User: The target is the host attachment protein from Azospirillum.

Target sequence: MHRPANLWIVLADEAGARLLRHRSCHPGRFEPLACACPEEDAPVDDGHDTGSCALLPRPTAPTSITQIAGIVNEAAALGLFDGLMLVAPPPTLGLLRRALRPAAGVCAIREEARNLLALPEPARAARLATLLRHR

Starting minibinder: MSFEEELEELEEEFKHVEDREDLLKLFMKLFRLKFKIESSMYKIRNKIKKGGGMGEGAKELKKMLKKYKKLLKRIMKLKKDMLKFKKKMEKKKQ

Structure prediction before any mutation:
Amino acid sequence: MHRPANLWIVLADEAGARLLRHRSCHPGRFEPLACACPEEDAPVDDGHDTGSCALLPRPTAPTSITQIAGIVNEAAALGLFDGLMLVAPPPTLGLLRRALRPAAGVCAIREEARNLLALPEPARAARLATLLRHR
Amino acid sequence: MSFEEELEELEEEFKHVEDREDLLKLFMKLFRLKFKIESSMYKIRNKIKKGGGMGEGAKELKKMLKKYKKLLKRIMKLKKDMLKFKKKMEKKKQ
Repeated sequence: MHRPANLWIVLADEAGARLLRHRSCHPGRFEPLACACPEEDAPVDDGHDTGSCALLPRPTAPTSITQIAGIVNEAAALGLFDGLMLVAPPPTLGLLRRALRPAAGVCAIREEARNLLALPEPARAARLATLLRHR
Repeated sequence: MSFEEELEELEEEFKHVEDREDLLKLFMKLFRLKFKIESSMYKIRNKIKKGGGMGEGAKELKKMLKKYKKLLKRIMKLKKDMLKFKKKMEKKKQ
């Protein structure tokens, strides 16, 4: 079974959204590209490093879904990835599907009805690796 | 660093883009800048509404909005140039 060479993965739920990249040349490695956290992102003293993930500015109007979808739709137009996987609970998948209609026109989209953001980082990575083994 | 200075750095960075990875790094920076500008414009528009759209303060806020709209147009132009570069790369690989 062949995975896209450059897969982007959207993990989302009602609390937030994250964008990850998986490249077939580095199986099992999930690189964070962006993180969007709506209302719980009230400014706390944010002097701490959060890793290599690009933190988006706290939204004053758009939701986390709108913010991540904007990135994905524009990146799809630029050909920055070969495939897209959405991993979210069913209501959130519905919102994502609607917001990502431009990207759906230029790449194949795989959907998984799960909430992986609720898991700790190591468990999340393990679950993603399992999902990629089972097309 | 001002938004204009950030954009000038990204416009210079584009001149040195060579591959898909360079393009991705530039894209993520550009999208973050675009979002910061749009968020600032949203806050400014709300300030104008709260003040009734009149007075000396509203005039300065409207000038700032016009400046930020010009920056968004420059961002759109850079995105178009990035698309042209990507199409050129795809033709070479075919």

All structures and binding changes here are computed predictions, not measurements. What do the binder mutations L23->M, F27->Q and R32->L do?

Reply: Computed binding goes down sharply, and the binder can no longer be placed reliably. Binder F27 originally nestles among target I71, E74, A75, L78 and L80. Polar glutamine probably suits that largely hydrophobic patch poorly, though the other mutations may contribute.

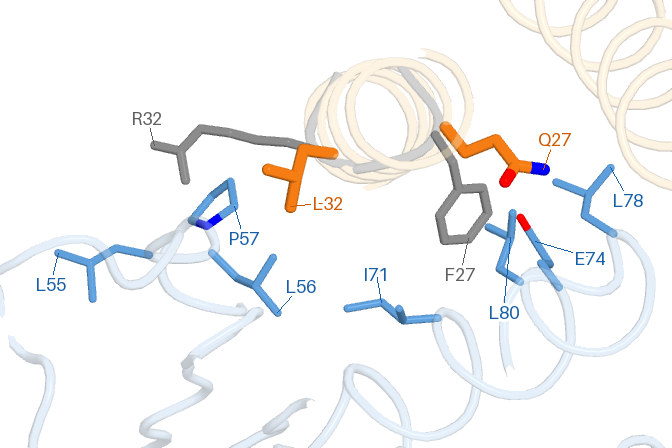
F27->Q and R32->L overlaid on the earlier pose, with old side chains gray, new ones orange and target residues, including L55, I71 and L78, blue. In every panel, a dashed line is a polar contact in that particular model; the text counts only contacts that most of the models share.

User: What about L24->F, F27->E and R32->E on the starting design?

Reply: This ranks far lower, again without a dependable pose. Binder L24 normally rests against target W8 and L80, where phenylalanine may be too bulky, and glutamate at 27 would bring charge into the hydrophobic patch.

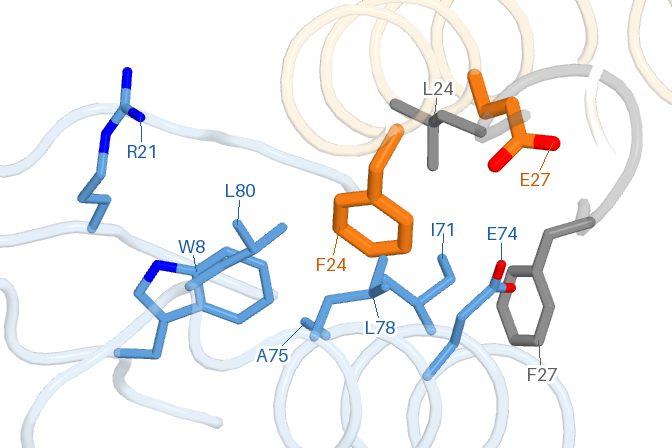
L24->F and F27->E with target W8, I71, L78 and L80.

User: And R20->K, R32->V and F35->Y?

Reply: Computed binding holds about level. Binder K20 keeps target L80 but loses arginine's links to G79 and D82, while V32 gives up a hydrogen bond to the target's L55 backbone. A hydrogen bond from Y35 to target Q67 and a salt bridge from binder E21 to target R23 may compensate.

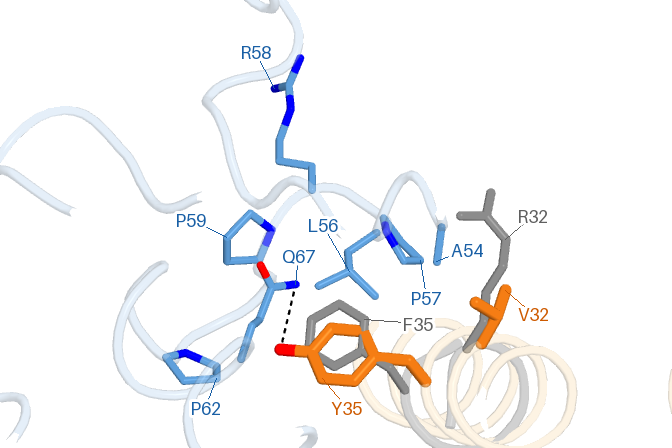
F35->Y and R32->V with target A54, L56, P57 and Q67.

User: How do R20->Q, M28->A and F35->I fare?

Reply: They are expected to hurt badly. The binder shifts, A28 loses methionine's contact with target I71, and Q20 and I35 only graze the target. The smaller side chains at 28 and 35 probably leave the interface underfilled.

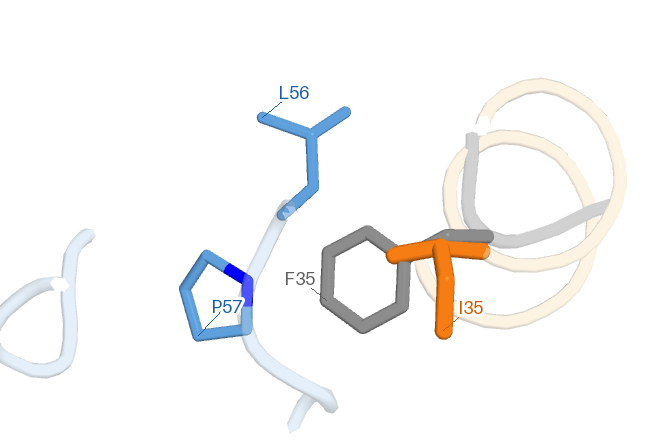
F35->I near target L56 and P57, with the old binder overlaid on the new pose.

User: What happens with R32->Y, K36->V and S39->N?

Reply: The design ranks about the same. Binder Y32 trades the bond to target L55 for contact with A54 and P57, V36 still meets P57, and N39 hydrogen-bonds to target T60. These contacts along the target's loop bring no net gain.

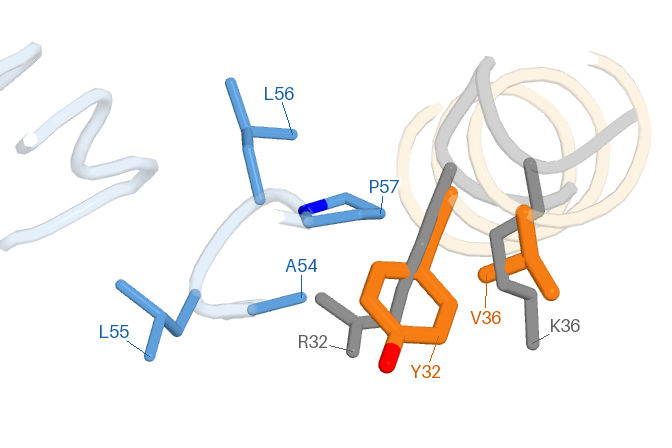
R32->Y and K36->V with target A54, L55 and P57.

User: And R20->H, S39->N and Y42->F?

Reply: Predicted binding is essentially unchanged. Binder H20 hydrogen-bonds to the target backbone at L80 instead of G79. Neither N39 nor F42 holds target T60, which Y42 touches in the starting design, so that contact seems dispensable.

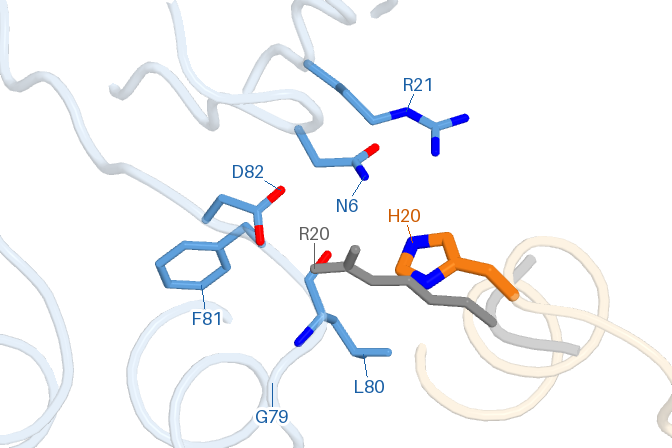
R20->H with target G79, L80 and D82.

User: What about R20->K, Y42->F and L83->K?

Reply: They are expected to make little difference. Binder K20 retains target G79 and L80 without the D82 salt bridge, and F42 again lets go of target T60. K83 still leans on target L78, its hydrocarbon stem plausibly standing in for leucine.

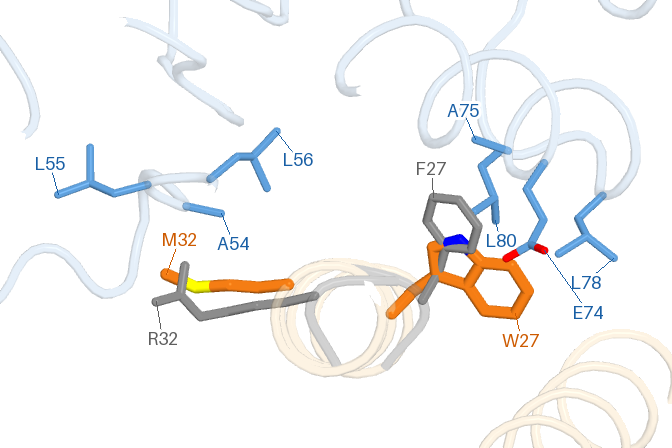
F27->W and R32->M with target A54, L55, E74, L78 and L80.

User: How does the separate design with F27->W, R32->M and K43->S compare with the start?

Reply: It ranks far lower. Binder W27 keeps target E74, L78 and L80 but loses I71 and A75, and binder M82 leaves L78. The larger ring probably fits poorly, although M32 also drops the hydrogen bond to target L55.

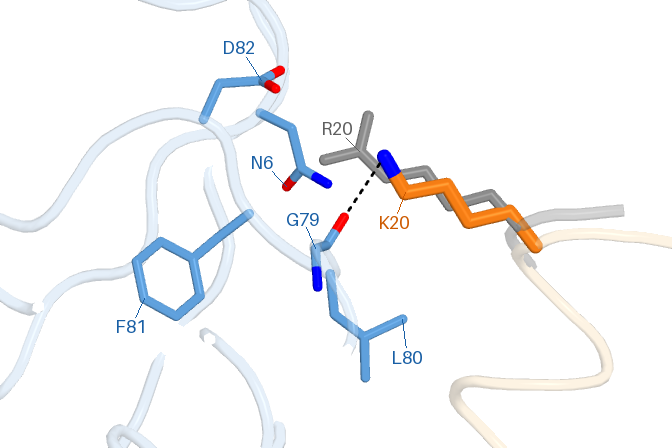
R20->K with target G79, L80 and D82.

User: What do E21->R, F31->W and K79->I do?

Reply: They are predicted to diminish binding greatly. Binder W31 keeps phenylalanine's neighbors, target G70, I71 and E74, but the salt bridges from binder E21 to target R21 and binder K79 to target E74 vanish. Contacts around target W8 and L80 also loosen, perhaps because the new arginine repels target R21.

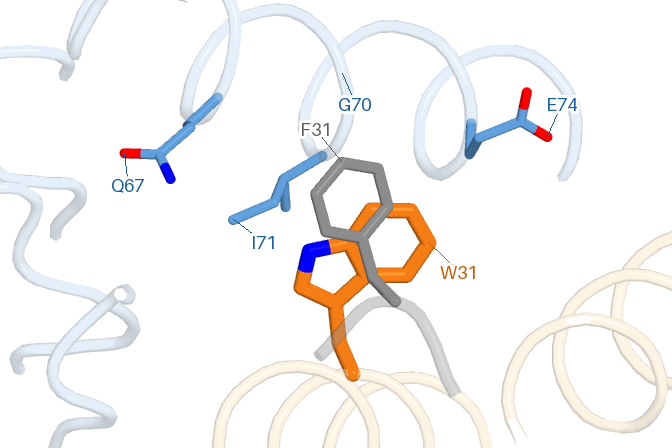
F31->W with target G70, I71 and E74.

User: And F31->W with R32->Y and M82->I?

Reply: Computed binding goes down. In a shifted pose, binder W31 meets target Q67 in place of E74, Y32 finds no lasting partner, and I82 loses methionine's contact with target L78. Any of these could contribute.

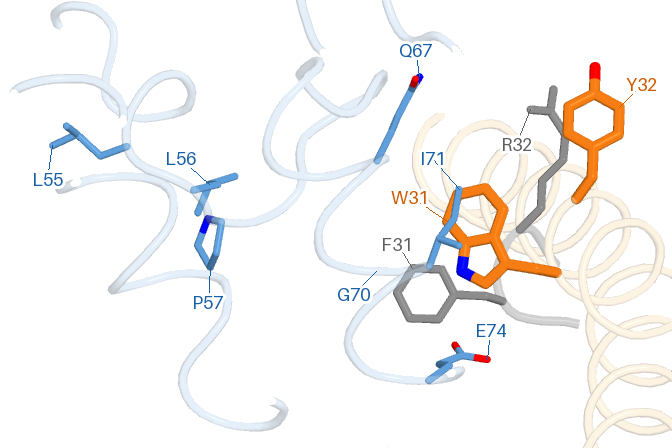
F31->W and R32->Y with target L55, Q67, I71 and E74.

User: How about R32->H, F35->Y and K79->E?

Reply: The ranking hardly moves. The binder repositions, with Y35 against target D41 and Q67, H32 disengaged, and E79 near the similarly negative target E74. The contacts do not explain why this is tolerated.

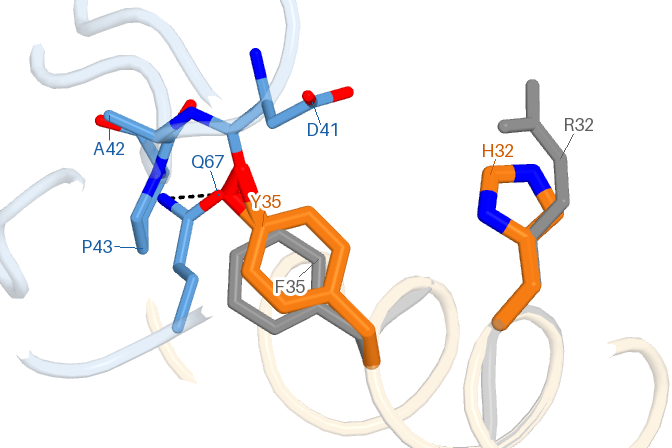
F35->Y and R32->H with target D41 and Q67, the old binder overlaid on the new pose.

User: What comes of R20->K, E21->W and F31->W?

Reply: They are expected to hurt. Binder K20 preserves arginine's contacts and W31 adds a hydrogen bond to target E74, but W21 exchanges the salt bridge to target R21 for contact with N6. The pose moves and binder F35 leaves target P57, so the losses apparently outweigh the gains.

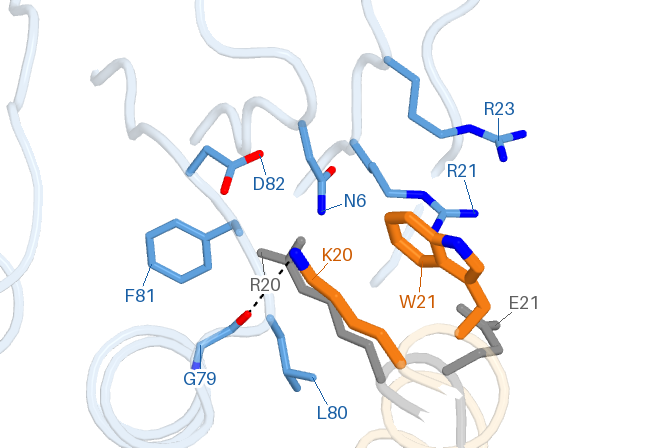
R20->K and E21->W with target N6, R21, G79 and D82.

User: And R20->K, S39->A and M82->F?

Reply: Computed binding goes up, making this the best design so far. Binder F82 takes over methionine's contact with target L78, K20 keeps only its bond to the G79 backbone, and A39 brushes target R58. Elsewhere, binder F35 reaches target I71, K79 settles against E74, and K86 hydrogen-bonds to the A77 backbone. The ring at 82 may seat the helices better, but its effect is not isolated.

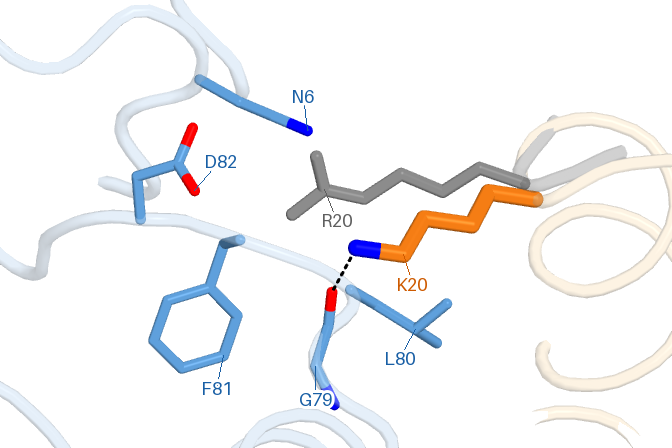
R20->K with target G79, L80 and D82.

User: Keeping those, what do F31->K, F35->Y and K47->E do?

Reply: They are predicted to boost binding, and all three carry forward. Binder K31 still lies along target I71 and E74 and adds a salt bridge to E74. Y35 hydrogen-bonds to the target's Q67 backbone, while E47 has no stable partner. Lysine's nonpolar stem and charged tip plausibly suit the border between I71 and E74. Tyrosine appears in earlier designs that rank level, so any benefit from it may depend on context.

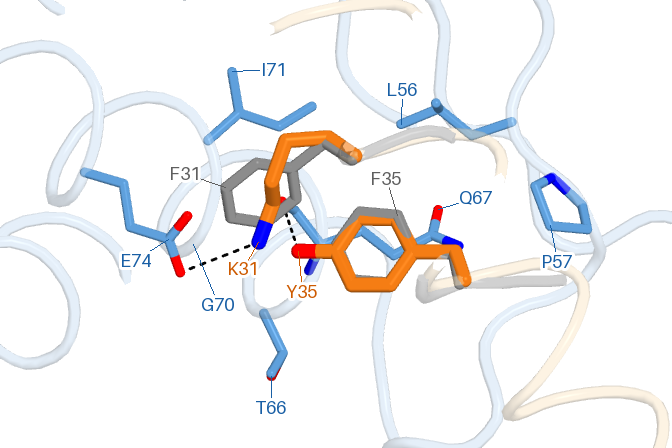
F35->Y and F31->K with target P57, Q67, I71 and E74.

User: From there, what about E21->D, L24->Y and K36->S?

Reply: This ranks far lower than the best design so far. The shorter binder D21 and S36 lose target R21 and P57, respectively, while Y24 leaves target L80 for R21 and L33, keeping W8. The binder shifts, and its M28 and Y35 lose their I71 contact and Q67 backbone bond, suggesting disruption along the helix.

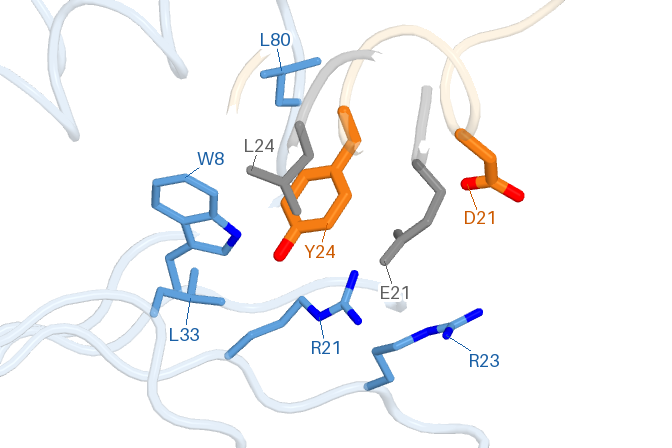
L24->Y and E21->D with target W8, R21, L33 and L80.

User: And K31->Y, R32->L and K79->R?

Reply: Computed binding goes down steeply. Binder positions 31 and 79 both lose their salt bridges to target E74, and Y35 slips off target I71. A new bridge from binder K34 to E74 and L32's contacts with target L56 and P57 apparently cannot compensate.

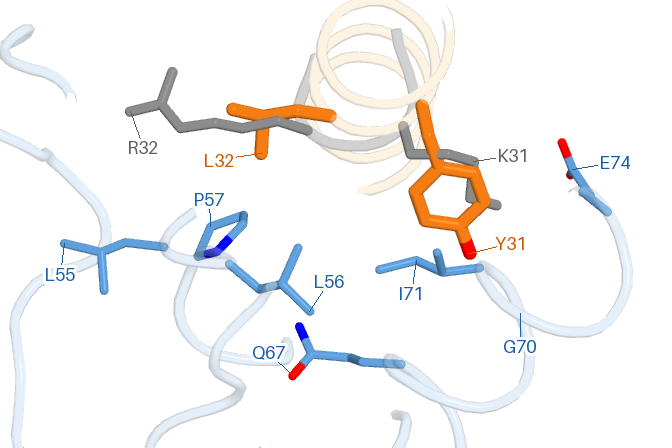
K31->Y and R32->L with target L56, P57, I71 and E74.

User: What do R32->L, Y35->L and K36->F do?

Reply: They are expected to hurt severely, leaving no trustworthy pose to inspect. All three original residues engage the target loop around L55 and P57. Leucine at 35 also lacks the ring and hydroxyl that tyrosine offers target Q67, a plausible part of the loss.

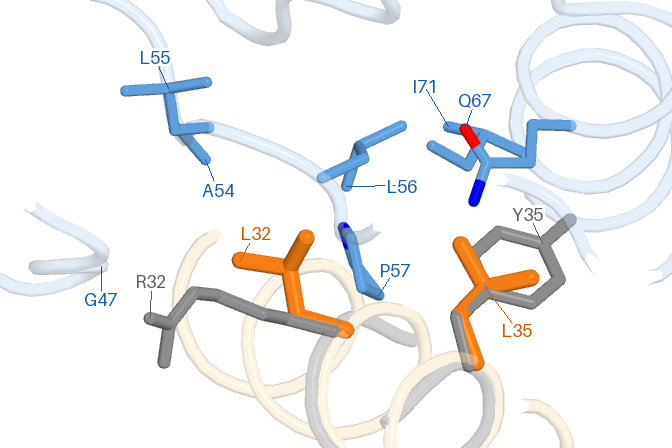
Y35->L and R32->L overlaid on the earlier pose, with target L55, P57, Q67 and I71.

User: And R32->E, K36->L and K79->Q?

Reply: The design ranks lower. As the pose changes, binder E32 and L36 lose target L55 and P57, and Q79 offers target E74 a hydrogen bond in place of a salt bridge. Releasing both loop contacts together may be the cost.

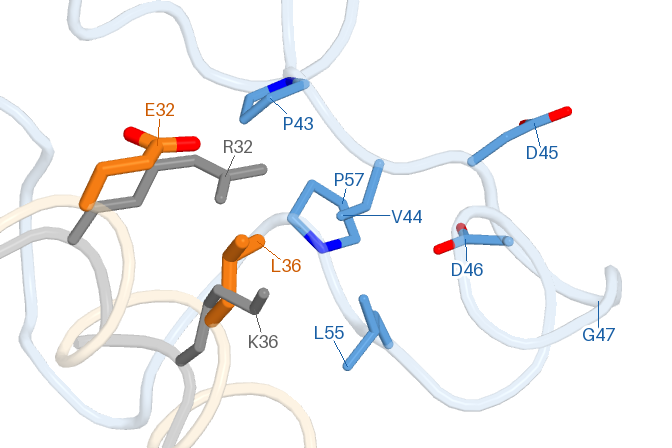
R32->E and K36->L with target D45, D46, L55 and P57.

User: Which design is best overall, and what does this target want?

Reply: The best carries R20->K, F31->K, F35->Y, S39->A, K47->E and M82->F. It ranks far higher than the start, with a confidently predicted interface.

Its sequence: MSFEEELEELEEEFKHVEDKEDLLKLFMKLKRLKYKIEASMYKIRNEIKKGGGMGEGAKELKKMLKKYKKLLKRIMKLKKDFLKFKKKMEKKKQ

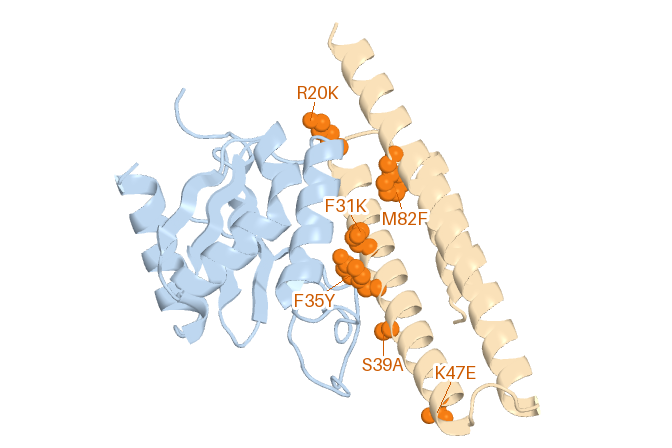
The final complex, with the target pale blue, the binder pale orange and side chains that differ from the start as orange spheres.

Because the mutations come in groups, individual preferences remain inferences. The predictions favor a hydrophobic center of binder L24, F27 and M28 against target W8, I71, A75, L78 and L80, with binder F82 also covering L78. Around it, they favor glutamate at binder 21 for target R21, lysines at 31 and 79 for target E74, and an aromatic ring at 35, preferably tyrosine alongside K31, for target P57, Q67 and I71.

Binder positions 20, 39, 42 and 83 look more forgiving, while 32, 36 and 79 tolerate change in some combinations. The predictions disfavor polar or larger replacements for F27, aromatics at 24, alanine at 28, tryptophan or tyrosine at 31, branched aliphatic side chains at 35, and giving up E21.